Substitutions in a minibinder against a FecR family protein

The target is a FecR family protein from Comamonadaceae.

Target sequence: MSDRFLLCALVAALLATPAWADTAPKGERAGTFKQVEGSVTATLGSETRKVRSGDAVFPNDRIQTAADGAAALTLRDGTELVLGPQAQLQVAGFEFEPTTQSGSLLLSLLHGSLRMVSGLIAKLQPEKAQVKTPTLVIGLRGTDFIVEAP

Starting binder sequence: EEEELEYGIFITPPPNPEPDNSTTKITFPLGKDEELKKAKYLYIAVKDKDNKLIDKYKIDYNKDAEDIELYITYDKDKNKLKIKIKEVKEEQ

Structure prediction before any mutation:
């Protein structure tokens, strides 16, 4: 008769602990999902979540749309983003101070299509707003464009 | 003389390994963007990693077009961009 039975019971109790995330340790949200169609997920670190309209977007979120998926989101500087089906976008960097209107924006489009309407960062400090694809880093001075990465 | 640019992009050549046959497509929706219709020019500025201008392409386009599509490939061996422009018009 071993004590292994008691250890299994203790381990089971530990697995029942809910993960309670602090609302503030990752800093401010980058934006909000405005419209979500089909299956869309966001991965932050090792945690993947299904997203819906109204959900927050955080810096470093990796957003993925399925074949039936599409997502529209707005960042805190007013940047509007639309992901088509089978797209993968990482919000690799986002900082925005509304009082000074200074900040930075780095998007990484890994594949698929992204429509971007420039917000205040890109309009006021275009050198601080970039869209990265596997082959190019694109800085923007326009207000509306579509980027497609193979 | 025509230094004021309202619309354009700037591109930094990739520091990373690349697939030579990769093409990035950028579409400007002329028919739906009043600010783009007001622009005198559309151009591509090539900047290095220190934000210093290396090269500049002024894009010739038909303002009656619905969309302007740019197909951009980076030629690593020549350290140059290859840019193809396609104008898309409404079907008649």
């Amino acid at each position: 008769m071993s004590d292994r039975f008691l250890l299994c019971a203790l381990v089971a109790a530990l697995l029942a602990t809910p993960a309670w995330a602090d609302t503030a340790p990752k800093g401010e949200r980058a934006g909000t999902f405005k419209q979500v169609e089909g299956s869309v997920t966001a991965t932050l670190g090792s945690e993947t979540r299904k997203v819906r309209s109204g959900d927050a977007v955080f810096p470093n979120d990796r957003i993925q749309t399925a074949a039936d998926g599409a997502a529209a989101l707005t960042l805190r500087d007013g940047t509007e983003l639309v992901l088509g089906p089978q797209a993968q976008l990482q919000v690799a960097g986002f900082e925005f101070e509304p009082t000074t209107q200074s900040g930075s924006l780095l998007l990484s489009l890994l594949h698929g299509s992204l429509r971007m309407v420039s917000g205040l960062i890109a309009k006021l400090q275009p050198e601080k707003a970039q869209v990265k694809t596997p082959t190019l880093v694109i800085g923007l001075r326009g207000t509306d464009f579509i980027v497609e990465a193979p | 003389e025509e230094e004021e640019l309202e619309y354009g992009i700037f591109i930094t050549p990739p520091p990373n390994p690349e697939p030579d046959n990769s093409t990035t497509k950028i579409t400007f929706p002329l028919g739906k963007d009043e600010e783009l219709k007001k622009a005198k020019y559309l151009y591509i500025a090539v900047k290095d990693k220190d934000n210093k201008l290396i090269d500049k392409y002024k894009i010739d386009y038909n303002k009656d077009a619905e969309d302007i599509e740019l197909y951009i490939t980076y030629d690593k061996d020549k350290n140059k961009l290859k840019i193809k422009i396609k104008e898309v018009k409404e079907e008649q």

All structures and outcomes here are computed predictions, with no experimental check behind them.

The first design makes the binder substitution Phe28Trp, at a strand position that rests against target Phe145. Predicted binding is about the same. Tryptophan meets the same residue, so the larger ring seems to fit without adding anything useful. The starting sequence stays the parent, the best design so far and the base for the next substitution.

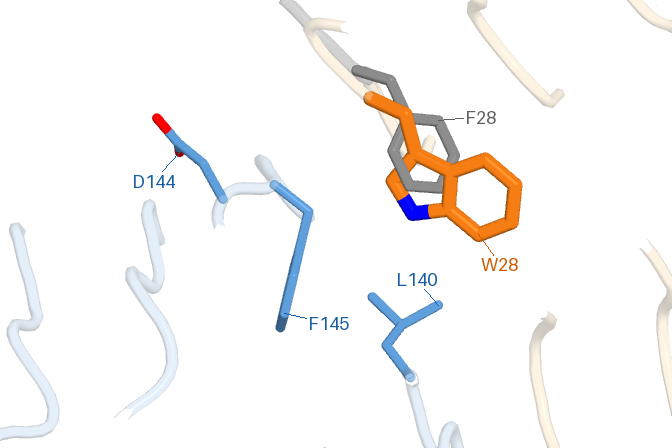
Phe28Trp beside target Leu140, Asp144 and Phe145, with the old side chain gray, the new one orange and target residues blue. Here and below, any dashes link polar atoms that lie close in one sampled model; a bond that most other predictions lack is treated as absent in the text.

Next, Ile11Asp replaces a strand residue that lies against target Leu136. Predicted affinity holds level. Asp11 only grazes target Val137, and a backbone hydrogen bond to target Gly139 passes from binder Phe10 to Gly8. The strand may be adjusting to accommodate the charge. The parent is unchanged.

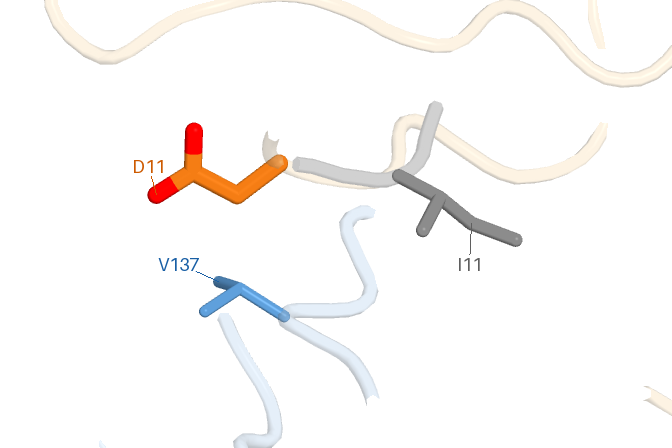
Ile11Asp near target Val137, with the old binder overlaid on the new pose.

Glu6Phe alters a first-helix residue that just brushes target Arg141. Predicted binding hardly moves. The ring makes the same marginal contact, probably too peripheral to matter, and is not kept.

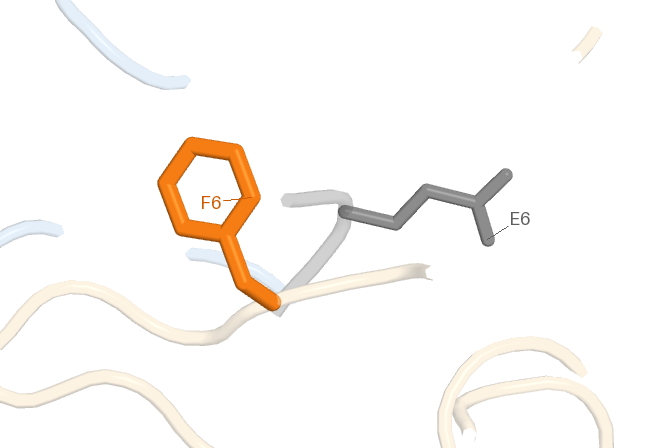
Glu6Phe, with the old binder overlaid on the new pose and no target residue near enough to draw.

Its neighbor, which has no stable contact with the target, is changed in Leu5Lys. Predicted affinity is essentially unchanged, so the parent stays. Lysine finds no partner either, and binder Tyr7 loses its contact with target Gly142 at no apparent cost.

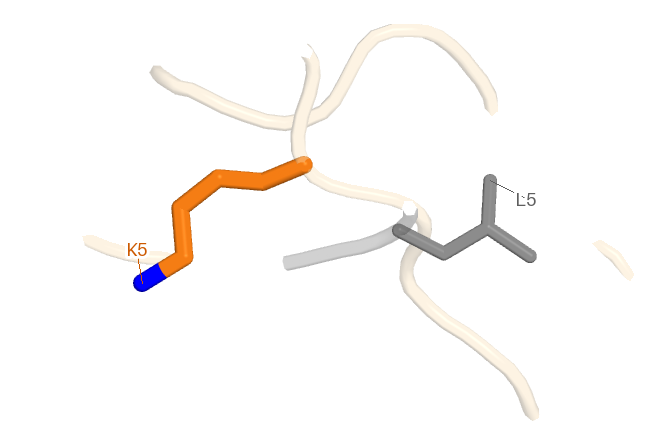
Leu5Lys, with no target residue near enough to draw.

Pro29Tyr sits in the binder's second strand, where proline leans on target Asp144. Predicted binding is comparable to the parent's. Tyrosine keeps that contact and also reaches target Ile146, but the extra surface evidently adds little, and it is not carried forward.

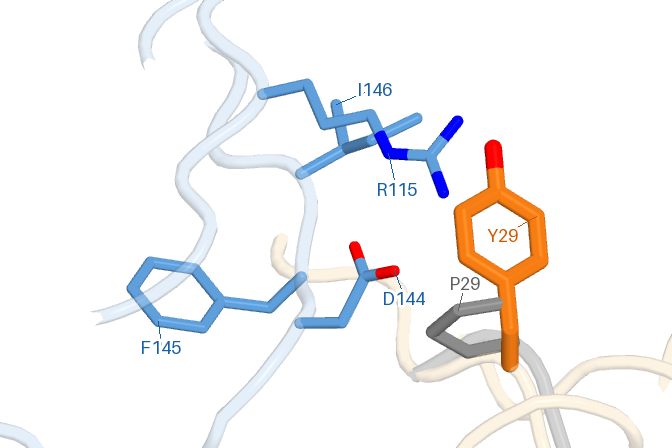
Pro29Tyr with target Arg115, Asp144, Phe145 and Ile146.

Tyr7Asn removes a helix ring that lies over target Gly142. There is no real change in predicted affinity. Asn7 skims target Arg141, while binder Asp33 trades its hydrogen bond to target Thr143 for one to the Asp144 backbone. The ring looks dispensable, though the parent keeps it.

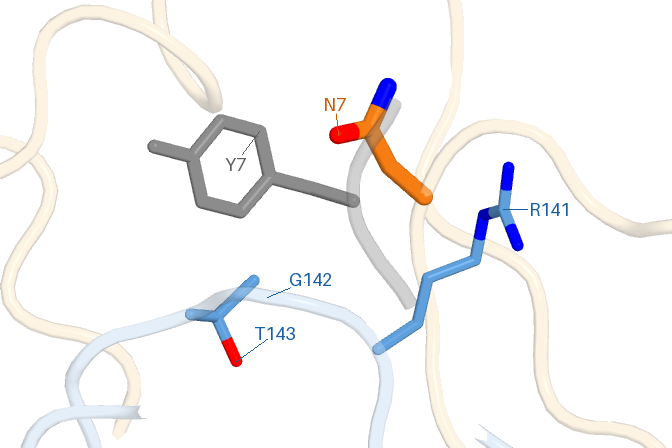
Tyr7Asn with target Arg141, Gly142 and Thr143.

Pro14Leu changes a first-strand residue that touches target Thr135. Predicted binding is much stronger, and this becomes the parent. Leu14 contacts target Lys132, Thr135, Leu136 and Val137 and forms a backbone hydrogen bond with Thr135, which binder Pro17 now also touches. Proline has no backbone NH to donate, so replacing it probably lets the strand pairing extend, while leucine adds hydrophobic packing.

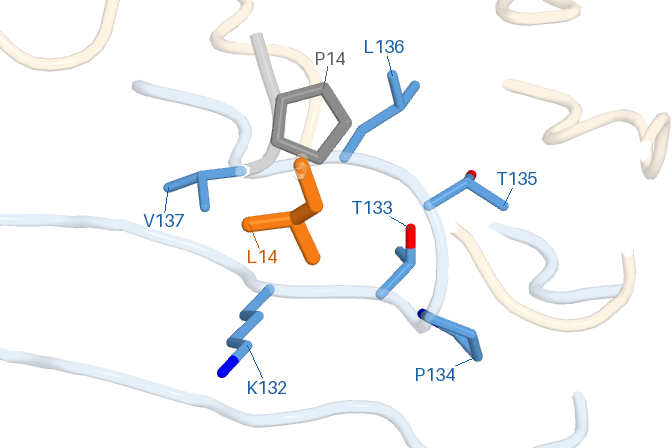
Pro14Leu alongside the target stretch from Lys132 to Val137.

The next design combines Ile11Thr/Pro17Lys/Lys47Arg. In the parent, Ile11 meets target Leu136, Pro17 meets target Thr135 from a loop, and Lys47 makes no lasting target contact. Predicted affinity falls sharply, and the set is dropped. Thr11 barely reaches target Val137, Lys17 and Arg47 have no steady partner, and backbone hydrogen bonds to target Val137, Gly139 and Arg141 disappear. That loss of pairing is the likely cause, but it cannot be assigned to one substitution, especially as position 11 tolerated aspartate earlier.

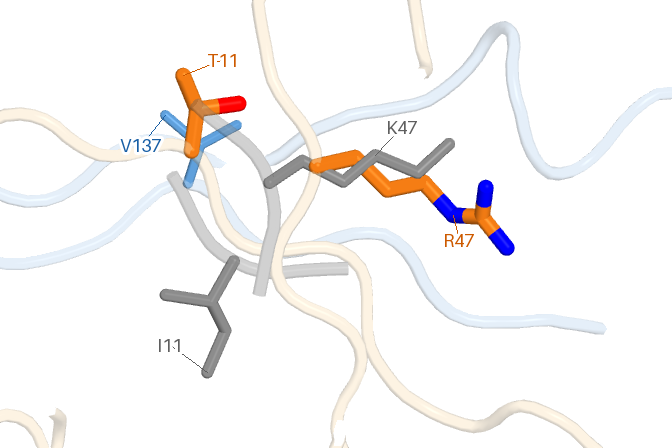
Ile11Thr and Lys47Arg, with target Val137 shown and the old binder overlaid on the new pose.

In Leu5Val/Ile9Thr/Ile11Val, the original Leu5 grazes target Arg141, Ile9 lightly touches target Ile138 and Gly139, and Ile11 rests on target Leu136. Predicted binding is weaker, so the parent stands. Val5 loses touch with the target, Thr9 settles against target Leu140, and Val11 retains Leu136. Smaller side chains may bury less hydrophobic surface, though the contacts offer no clear explanation.

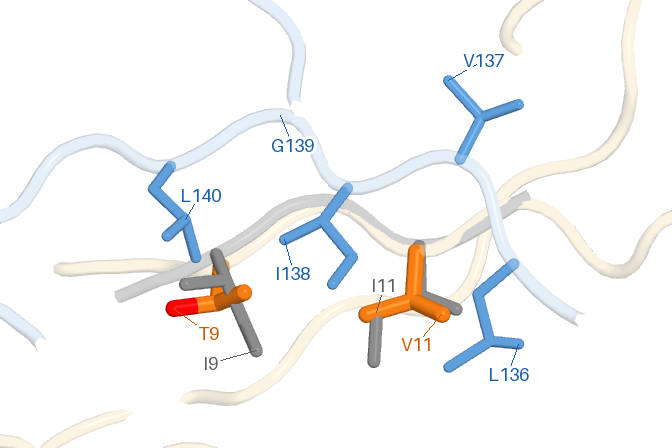
Ile9Thr and Ile11Val along the target strand from Leu136 to Leu140.

Glu2Pro/Lys25Glu/Ile26Asn involves a loop residue with no regular target contact and two second-strand residues. Lys25 forms a salt bridge and backbone pairing with target Glu148, and Ile26 sits against target Ile138. Predicted affinity falls a long way, and the design is set aside. No reliable pose emerges, so new contacts cannot be read. Facing Glu148 with another acid and putting a polar amide against Ile138 are both plausible causes.

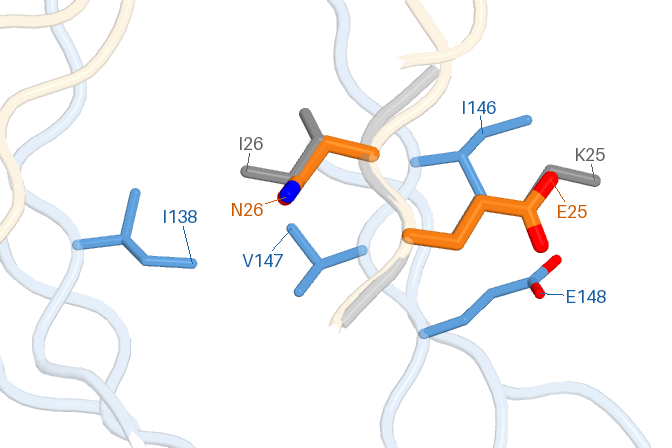
Lys25Glu and Ile26Asn with target Ile138, Ile146, Val147 and Glu148.

Tyr7Glu returns to the ring over target Gly142. Predicted binding comes out weaker, and tyrosine stays. Glu7 only skims target Arg141, Gly142 and Thr143, and binder Asp33 ends up close to the like-charged target Asp144. Since asparagine was tolerated, albeit in an earlier parent, added negative charge is a likelier culprit than loss of the ring.

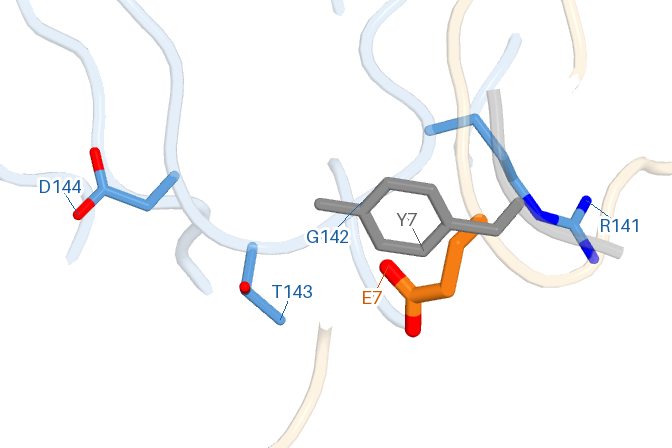
Tyr7Glu beside the target stretch from Arg141 to Asp144.

Pro13Leu/Asp20Pro/Ala65Val changes a first-strand proline that brushes target Thr135 and Leu136, plus two loop residues with no stable target contact. Predicted affinity rises, making this the new parent. Leu13 reaches target Ile138, Pro20 meets target Pro134, and Val65 stays clear. The pose shifts as the first strand slides by two residues: binder Phe10 now pairs with target Arg141, Thr12 with Gly139, and Ile11 joins Leu13 against Ile138. Better hydrophobic cover of Ile138 may explain the gain, but no substitution was tested alone.

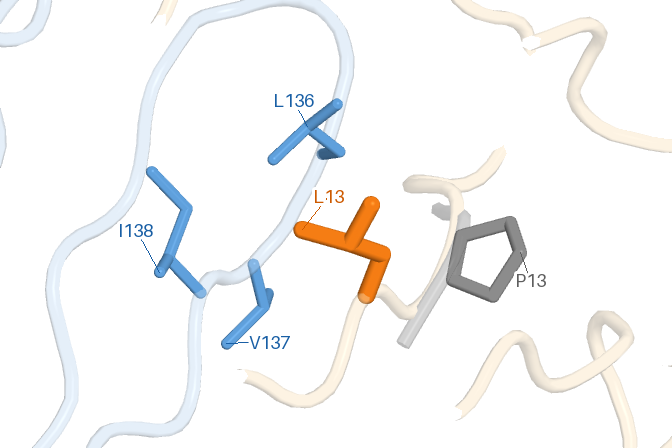
Pro13Leu with target Leu136, Val137 and Ile138, the old binder overlaid on the new pose.

Next comes Pro19Ala/Ile26Val/Thr27His. Pro19 touches target Thr135, Ile26 nestles against target Ile138 and Phe145, and Thr27 pairs with the backbone of target Ile146. Predicted binding is far weaker, and none is retained. Ala19 moves to target Pro134, His27 keeps the pairing and adds contact with Ile146, and Val26 touches target Val147 in place of its former partners. The shorter side chain may leave a gap at Ile138 and Phe145, although the other substitutions could contribute.

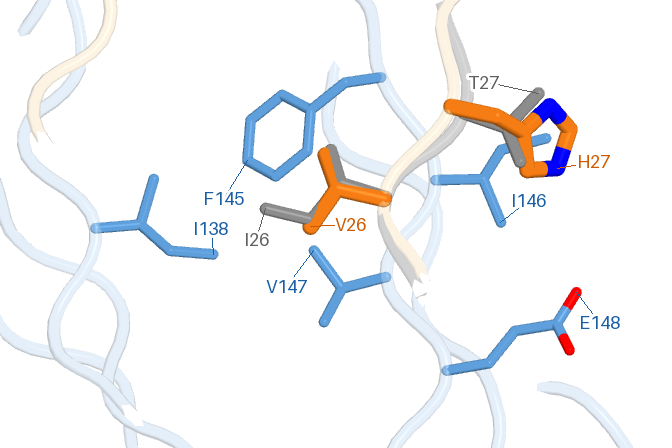
Ile26Val and Thr27His with target Ile138 and Phe145 through Glu148.

Asn79Asp alters a residue in the binder's sixth strand that has no sustained target contact. Predicted affinity falls, leaving the parent in place. Asp79 makes no steady contact either, yet binder Pro20 lets go of target Pro134. The effect seems indirect, and the contacts do not reveal its cause.

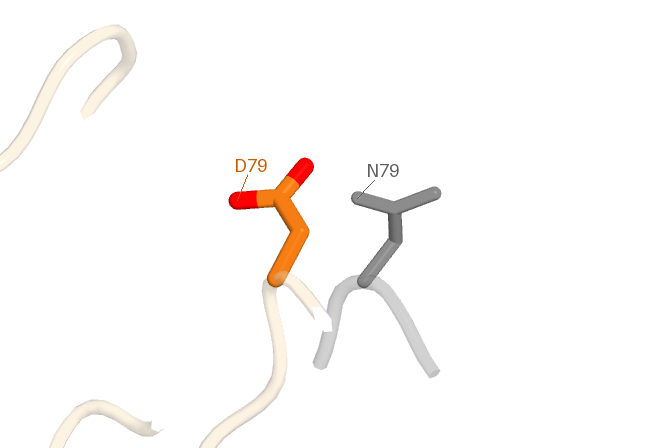
Asn79Asp, with no target residue near enough to draw.

In Glu6Tyr/Pro19Val/Thr24Phe, Glu6 starts without a steady partner, Pro19 lies on target Thr135, and Thr24 hydrogen bonds to target Thr133 while also touching Leu136. Predicted binding is much weaker. Tyr6 grazes target Arg141 and Val19 keeps Thr135. Phe24 additionally reaches target Ala149 and Pro150 but lacks the hydroxyl that could bond to Thr133. Binder Leu13 leaves target Ile138, and Leu14 and Asn16 lose hydrogen bonds to target Val137 and Thr133, respectively. The bulky ring may pry this region apart, though its effect is not isolated.

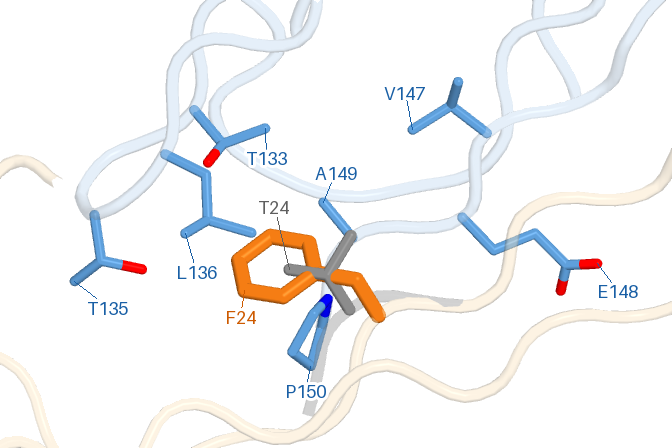
Thr24Phe among target Thr133, Thr135, Leu136 and Val147 through Pro150.

The best design overall carries Pro13Leu/Pro14Leu/Asp20Pro/Ala65Val. Its predicted binding is far stronger than the starting binder's, and its interface is modelled with confidence.

Final binder sequence: EEEELEYGIFITLLPNPEPPNSTTKITFPLGKDEELKKAKYLYIAVKDKDNKLIDKYKIDYNKDVEDIELYITYDKDKNKLKIKIKEVKEEQ

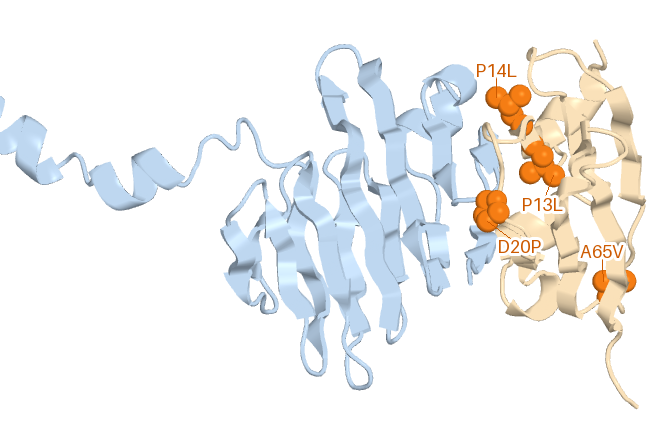
The final complex, with the target pale blue, the binder pale orange and side chains that differ from the start as orange spheres.

For this target, the predictions favor backbone pairing along two exposed strands. Binder Phe10, Thr12 and Leu14 pair with target Arg141, Gly139 and Val137, and Asn16 continues to Thr135. Binder Lys25 and Thr27 pair with target Glu148 and Ile146. Leucine is preferred to proline at binder position 14, and perhaps at 13.

Between those strands, the predictions favor hydrophobic side chains: binder Ile11, Leu13 and Ile26 on target Ile138, Ile26 and an aromatic residue at 28 on target Phe145, and Ile72 and Leu81 on target Leu136. At the edge, the best design has a small hydrogen-bonding residue at binder position 24 for target Thr133, and prolines at 19 and 20 against target Thr135 and Pro134.

The predictions disfavor acids at binder positions 7 and 79. On the less certain evidence of combined substitutions, they also argue against an acid facing target Glu148, a smaller or polar residue at binder position 26, bulk at 24, and changes that break the strand pairing.